# Fitting a nanobody to an acidic helical surface

How does a binder cover exposed hydrophobic side chains when carboxylates lie all around them? That is the problem posed by this mostly helical site on a DUF4259 domain-containing protein from Gammaproteobacteria, where phenylalanines and aliphatic residues sit among many acids and a pair of lysines.

Target sequence: MGAWGIKTFENDDASDWVCELEDASGTSVIENAFEFEDDYIESPEGSEALAAAEVLLALKGKARDNLPEEVTNWVKSNKELDVTKLIPKAIDSVKKILSEDSELNELWEESDDFDSWFKDVAELVMALENS

Starting nanobody: EVQLQESGGGLVQAGGSLRLSCAASGRTRSLYARGWFRQAPGKEREFVAEIDLLFDITYYADSVKGRFTISRDNAKNTVYLQMNSLKPEDTAVYYCAAGTLALDPYAYWGQGTQVTVSS

In silico complex, binder last:
């Protein structure tokens, strides 16, 4: 079990994290997704951070396409959360996932889909910066 | 280890042309931002040109627009700066740089190549 596409929610780790989000109130599950154990980001942590960044965009009213229904529903129920303070940390985290300090970067680099994956994540950074 | 090597600098008369090259080696696949900077004696380093290899977009400083062109050869992992209509004020050490995202700080720098434009 792993990934079936290059998009943020097209993998098992993101899907598992969505289950954690569904059971949560407030921002703690989102905040925790940006707390990495080491300077090197393991792929489960990277996948969770990307998912959390998409949720931040959705809470800012700027969701990207293809969110899971569960995420859309959670965001609808939590629209009053002010996550503006989390945006800088999300940007830093997603940029680090694009760096050589990231297992997701290393794993995708071995595939023909690297440019597509990298472009999708880079567009997430740009969306966060404009949010 | 990522390494950037500039070449093509030299002495040229005003109105002339030079082409600088920057060959990249090492683990460079995620380094989609490539740029040129320059530093004249006693001055701060300044931006010259950048190419975003992922989105295929170029950026130029106002002082070089229309005279300089940044380009790439992906097979050689090399970017070029074609410098036409050179002026004495273009005299500087030119540095190649690379990073992950365009318009962000660059992580990797070459050692520089001297360009001298005489009157």
């Amino acid at each position: 079990m792993g990934a079936w596409g290059i998009k943020t929610f097209e993998n098992d780790d993101a899907s598992d994290w969505v289950c954690e989000l569904e059971d949560a109130s407030g921002t703690s599950v989102i905040e925790n997704a940006f707390e990495f154990e080491d300077d090197y980001i393991e792929s489960p942590e990277g996948s969770e951070a990307l998912a959390a960044a998409e949720v931040l965009l959705a809470l800012k009213g700027k969701a990207r396409d293809n969110l899971p229904e569960e995420v859309t529903n959670w965001v609808k129920s939590n629209k009053e959360l002010d996550v503006t303070k989390l945006i800088p940390k999300a940007i830093d985290s997603v940029k680090k996932i694009l760096s050589e300090d990231s297992e997701l970067n290393e794993l995708w680099e071995e595939s023909d889909d690297f440019d597509s994956w990298f472009k999708d994540v880079a567009e997430l950074v740009m969306a966060l910066e404009n949010s | 280890e990522v390494q950037l090597q500039e070449s093509g600098g030299g002495l040229v008369q005003a109105g002339g042309s030079l082409r600088l090259s920057c060959a990249a080696s090492g683990r460079t696949r995620s380094l989609y931002a490539r740029g040129w900077f320059r530093q004249a004696p006693g001055k701060e380093r300044e931006f010259v040109a950048e190419i975003d290899l992922l989105f295929d977009i170029t950026y130029y400083a106002d002082s070089v627009k229309g005279r300089f062109t940044i380009s790439r050869d992906n097979a050689k992992n090399t970017v070029y700066l074609q410098m036409n209509s050179l002026k004495p004020e273009d005299t500087a050490v030119y540095y190649c740089a690379a990073g992950t995202l365009a318009l962000d700080p660059y992580a990797y720098w070459g050692q520089g190549t001297q360009v001298t434009v005489s009157s």

All structures here are computer models, and the effects on binding are predicted from them, not measured. Numbering is sequential along each chain, not by an antibody scheme. Each round edits the incumbent, the best binder so far, and is compared with it.

## Round 1

Q: What do Y32→W in CDR1 and Y108→T in CDR3 do?

A: They are expected to hurt, and are dropped. Binder Y32 lies against target F114 and F118 and hydrogen-bonds to D115, while binder Y108 only grazes target E100. The variant cannot be placed reliably, so the cause is unclear.

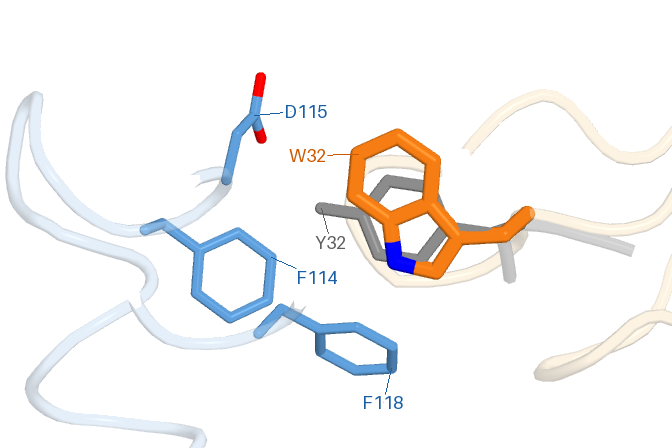
Y32→W near target F114, D115 and F118, with the old side chain gray, the new one orange and target residues blue. Only one of the repeated predictions is pictured each time, with dashes for its possible hydrogen bonds; a bond that most other predictions lack is treated as absent in the text.

## Round 2

Q: How do D104→Y and Y108→G, both in CDR3, fare?

A: This pair is also expected to hurt, so the starting design stays. Tyrosine cannot reproduce the salt bridge from binder D104 to target K95. That is a plausible cost, but with two edits and no dependable model of the complex, it remains a guess.

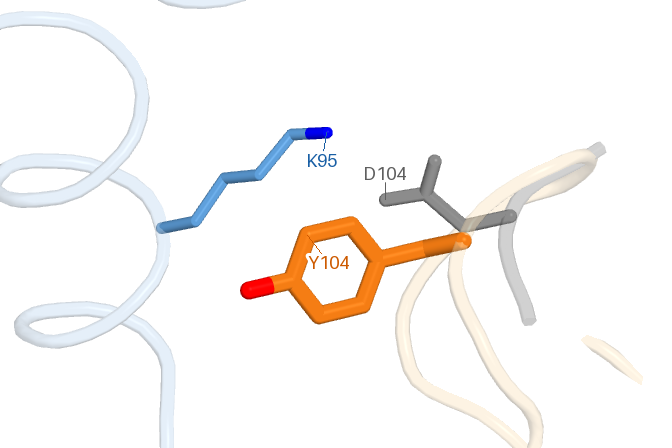
D104→Y beside target K95, with the variant laid onto the earlier design's pose.

## Round 3

Q: What follows from L31→Y in CDR1 and T100→I in CDR3?

A: The edits are expected to help, and both enter the incumbent. Binder L31 has no lasting contact, whereas Y31 rests against target E100 and hydrogen-bonds to it. Binder I100 keeps threonine's contact with target F118 and adds L98 and S99, plausibly because isoleucine suits this partly nonpolar patch.

Nearby, binder R27 and S30 gain hydrogen bonds to target N105, and binder R29 gains a salt bridge to target D115, although S30 leaves target F114. Neither edit can be credited alone.

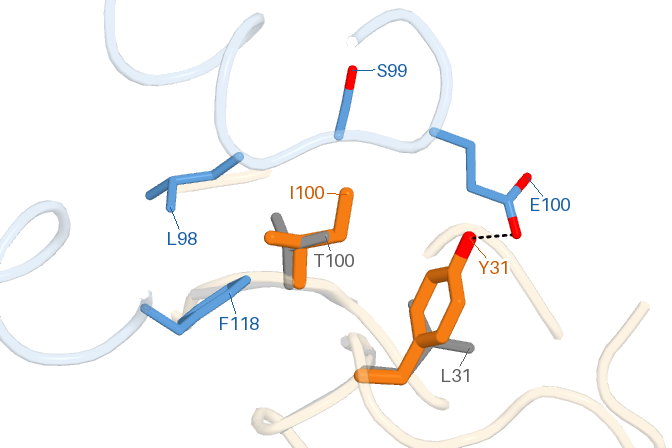
T100→I and L31→Y with target L98, S99, E100 and F118.

## Round 4

Q: Does I57→T in CDR2 change anything?

A: It is expected to make little difference, and the incumbent keeps I57. Neither side chain holds a contact with the target, which probably explains why a smaller, more polar residue is tolerated.

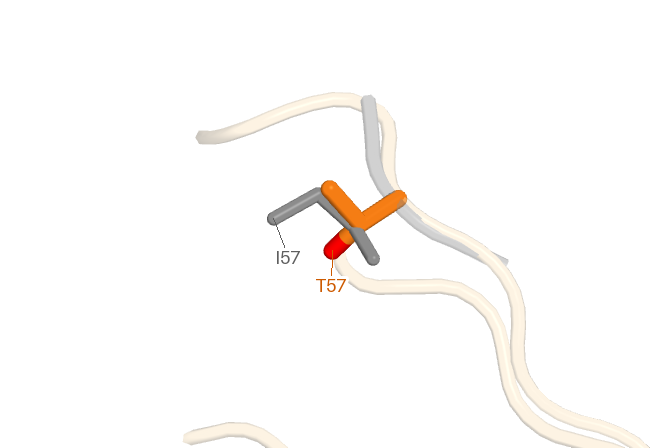
I57→T, with no target residue close enough to draw.

## Round 5

Q: What is the effect of R29→N in CDR1?

A: It is expected to hurt, so R29 stays. The arginine hydrogen-bonds to the backbone of target E109 and S111 and pairs with D115. Asparagine still touches target E109 and F114 and hydrogen-bonds to E109, but apparently lacks the reach and charge for the rest. Binder I100 also loses its packing against target L98 and F118.

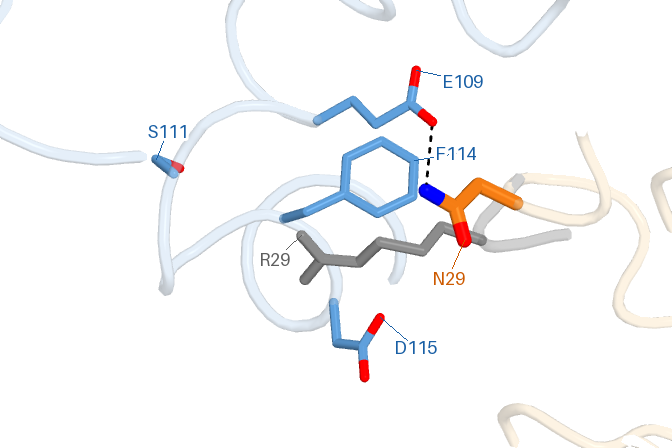
R29→N with target E109, S111, F114 and D115.

## Round 6

Q: How does the charge reversal R27→D in CDR1 turn out?

A: The reversal is expected to hurt and is discarded. Binder R27 forms salt bridges with target E100 and E109 and a hydrogen bond with N105. Aspartate puts a negative charge near the same glutamates, probably turning attraction into repulsion.

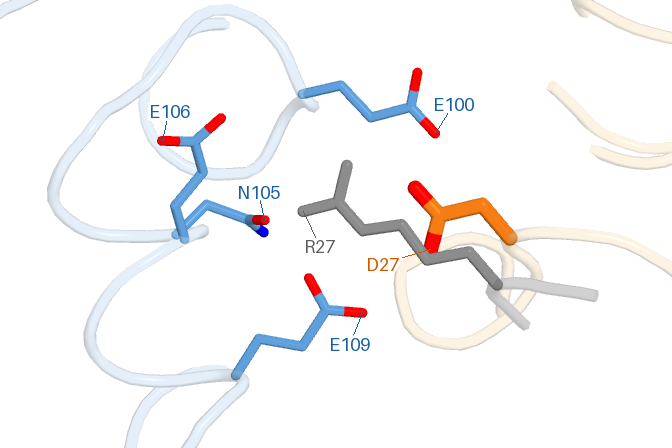
R27→D with target E100, N105, E106 and E109.

## Round 7

Q: What about L54→Y in CDR2?

A: Tyrosine is expected to hurt badly, and L54 remains. The leucine nestles against target F118 and K119. A longer, rigid ring may not fit there, though the variant yields no trustworthy pose to confirm this.

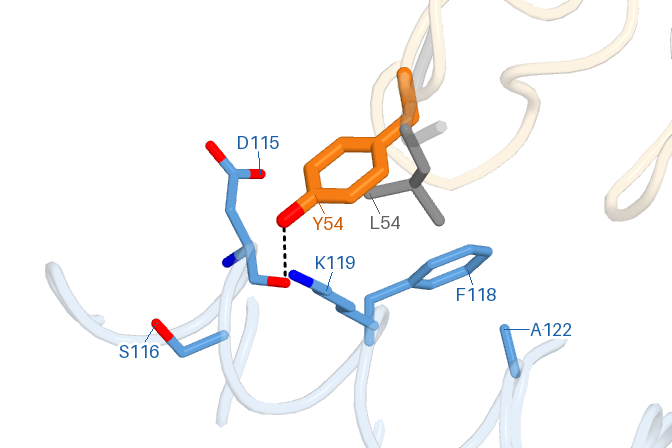
L54→Y with target D115, S116, F118, K119 and A122.

## Round 8

Q: What does A107→D in CDR3 do?

A: It is expected to help, and D107 joins the incumbent. Neither alanine nor aspartate touches the target consistently, so the contacts do not explain the gain.

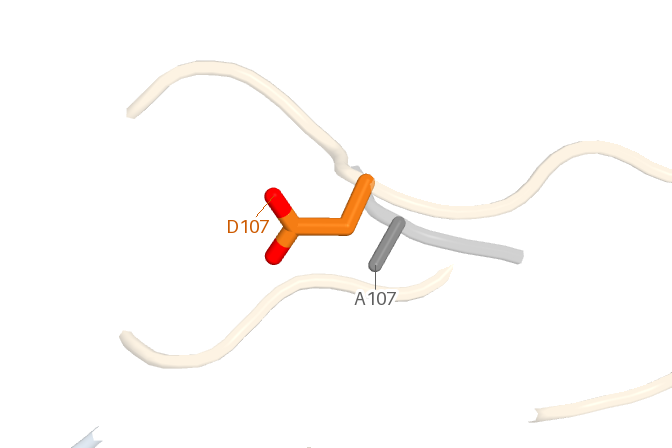
A107→D, with no target residue near enough to show.

## Round 9

Q: How do Y32→M in CDR1 and L54→W in CDR2 work together?

A: They are expected to hurt severely, and neither is kept. Binder M32 gives up tyrosine's contacts with target F114, D115 and F118. Binder W54 still meets target F118 but trades K119 for D115. Binder R29 loses its hydrogen bonds to the target backbone, while CDR3 picks up contacts with target A122 and E100. Together with round 7, this suggests that large aromatics suit position 54 poorly, although the two edits are not separated here.

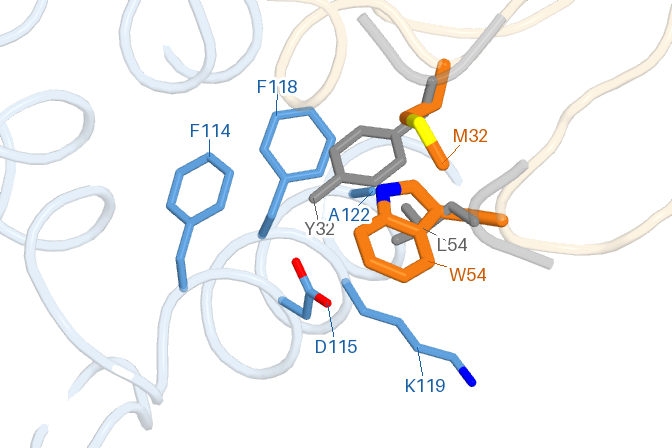
L54→W and Y32→M with target F114, D115, F118, K119 and A122.

## Round 10

Q: What comes of R27→I in CDR1 with Y108→K in CDR3?

A: The combination is expected to hurt, leaving the incumbent unchanged. Neither new side chain engages the target. Arginine's salt bridge to target E109 and hydrogen bond to N105 disappear, as does the hydrogen bond from binder Y31 to target E100. Losing R27 is a likely cost given round 6, but K108 may contribute.

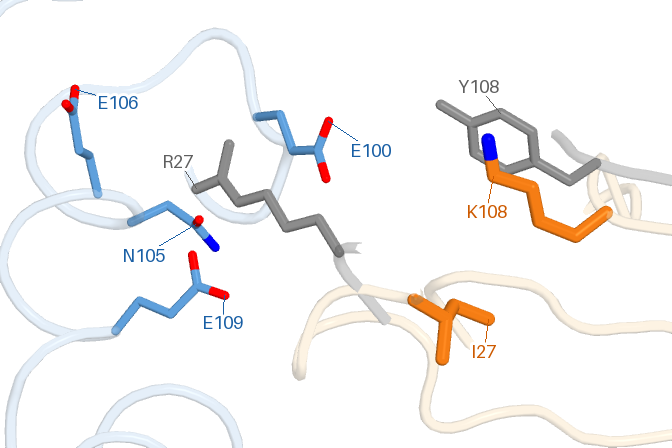
R27→I and Y108→K with target E100, N105, E106 and E109.

## Round 11

Q: What happens with Y31→N in CDR1 and D104→W in CDR3?

A: These edits are expected to hurt and are set aside. Binder N31 only brushes target E100, without tyrosine's hydrogen bond. Binder W104 spreads over target K95, L98 and V125 but forfeits the salt bridge to K95, and binder S30 loses its bond to target N105. The added packing seems not to repay the lost polar contacts.

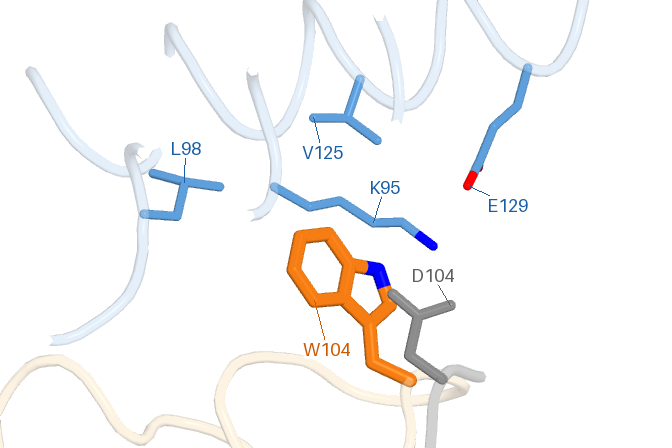
D104→W with target K95, L98, V125 and E129.

## Round 12

Q: How does R29→Y in CDR1 compare?

A: It is expected to hurt, so arginine is retained. Tyrosine preserves the packing against target E109 and F114 but not the hydrogen bonds to the backbone of E109 and S111. Binder Y108 gains a bond to target E100, apparently too little to compensate. Packing alone seems insufficient at position 29.

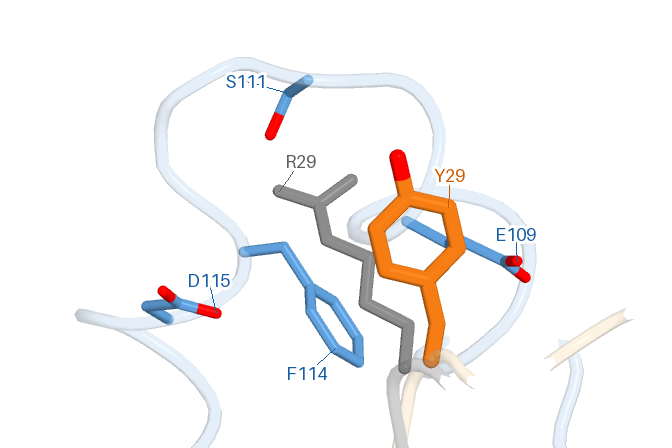
R29→Y with target E109, S111, F114 and D115.

## Round 13

Q: What do Y32→G in CDR1 and L103→G in CDR3 bring?

A: They are expected to help greatly, and both are carried forward. Binder G32 loses tyrosine's packing against target F114 and F118 and its hydrogen bond to D115, while binder position 103 has no stable contact before or after. Binder R27 gains a salt bridge to target E100, but binder R29, L54 and F55 each shed some packing.

These contacts hardly explain so large a gain. Glycine might let the loops settle with less strain, but either edit could be responsible.

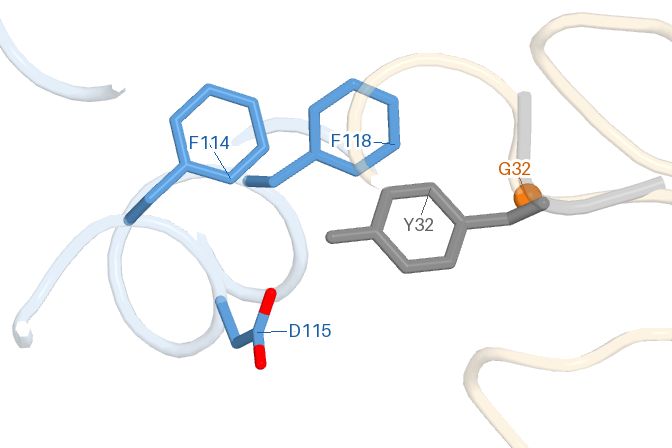
Y32→G with target F114, D115 and F118.

## Round 14

Q: What results from S30→L in CDR1 and Y108→F in CDR3?

A: The pair is expected to hurt a great deal and is rejected. Binder L30 swaps serine's hydrogen bond to target N105 for packing against E100 and F114, and binder F108 makes no lasting contact. Binder R27, R29 and I100 lose their links to target N105, S111 and F118, respectively. Leucine's bulk may displace its neighbours, though it is not tested alone.

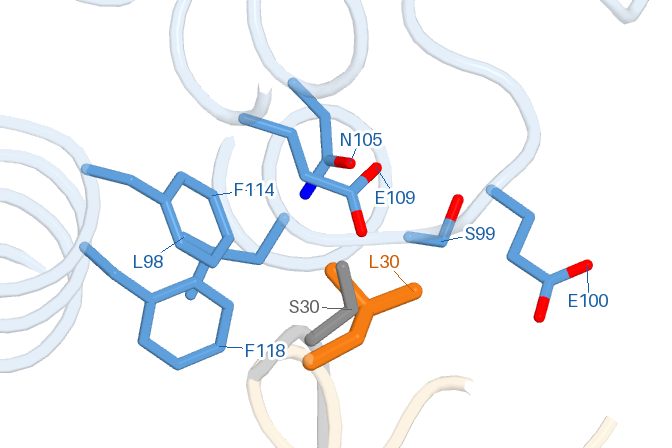
S30→L with target L98, S99, E100, N105, E109, F114 and F118.

## Round 15

Q: Where does R29→E in CDR1 lead?

A: Glutamate is expected to hurt, and the incumbent stands. Contact with target F114 survives, but the backbone hydrogen bond to S111 and the salt bridge to D115 do not. The new carboxylate sits near target E109 and D115, which probably repel it.

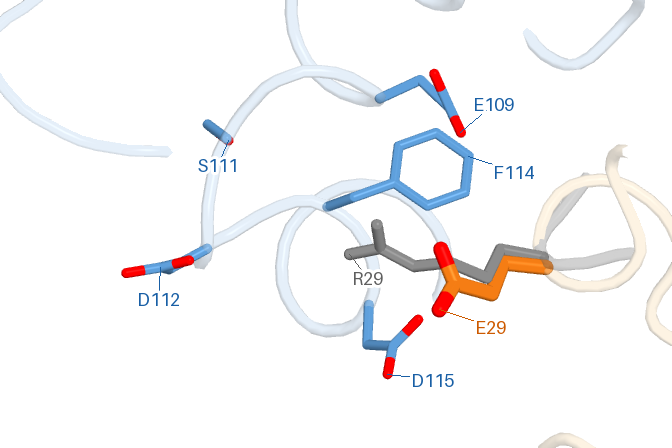
R29→E with target E109, S111, D112, F114 and D115.

## Round 16

Q: How do R29→M in CDR1 and I100→Q in CDR3 fare?

A: Together they are expected to hurt heavily, and neither is adopted. Methionine lacks the charged group that binder R29 offers target S111 and D115, and glutamine brings a polar amide where binder I100 meets target S99 and F118. Both could matter, but the variant's placement is too uncertain to tell.

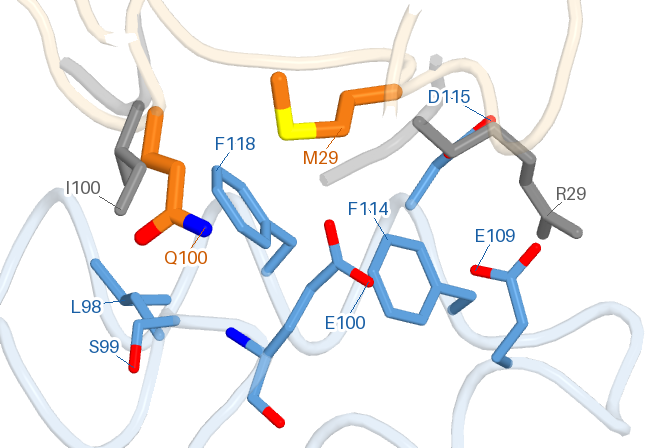
R29→M and I100→Q laid onto the earlier design's pose, with target L98, S99, E100, E109, F114, D115 and F118.

## What this target wants

The best design is the incumbent from round 13, carrying L31→Y, Y32→G, T100→I, L103→G and A107→D. It is predicted to bind far better than the start, with a confidently modelled interface.

Final nanobody: EVQLQESGGGLVQAGGSLRLSCAASGRTRSYGARGWFRQAPGKEREFVAEIDLLFDITYYADSVKGRFTISRDNAKNTVYLQMNSLKPEDTAVYYCAAGILAGDPYDYWGQGTQVTVSS

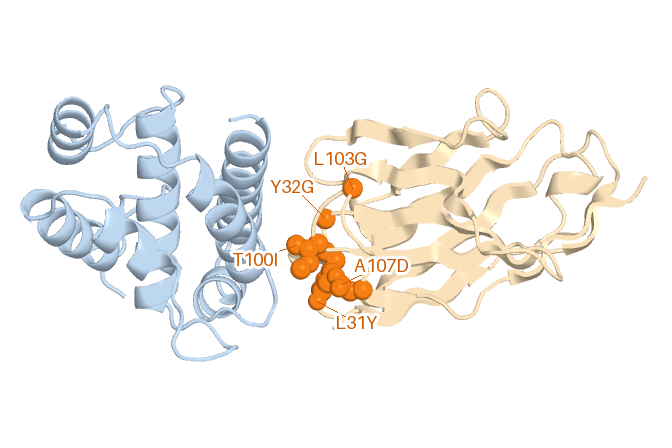
The whole final complex, with the target pale blue, the binder pale orange and side chains that differ from the start as orange spheres.

The predictions favor a CDR1 that meets the target's acids with positive charge and hydrogen bonds. Binder R27 pairs with target E100 and E109, while binder R29 reaches target D115 and the S111 backbone. Beside them, the binder's small S30 bonds to target N105, and its Y31 to target E100.

On the nonpolar patch, the models favor medium-sized aliphatic side chains, with binder L54 and I100 against target F118. Binder D104 supplies a negative partner for target K95, despite lying near target E129. Binder F55 covers target K119, E123 and M126, and binder L101 covers target K95, L98 and V125, though neither position is varied.

The predictions also favor glycines at binder positions 32 and 103, tested only together, and aspartate at 107, none of which holds a target contact. They argue against replacing either CDR1 arginine or putting a large aromatic at 54 and, on the weaker evidence of paired edits, against bulk at 30, a polar side chain at 100 or an aromatic at 104.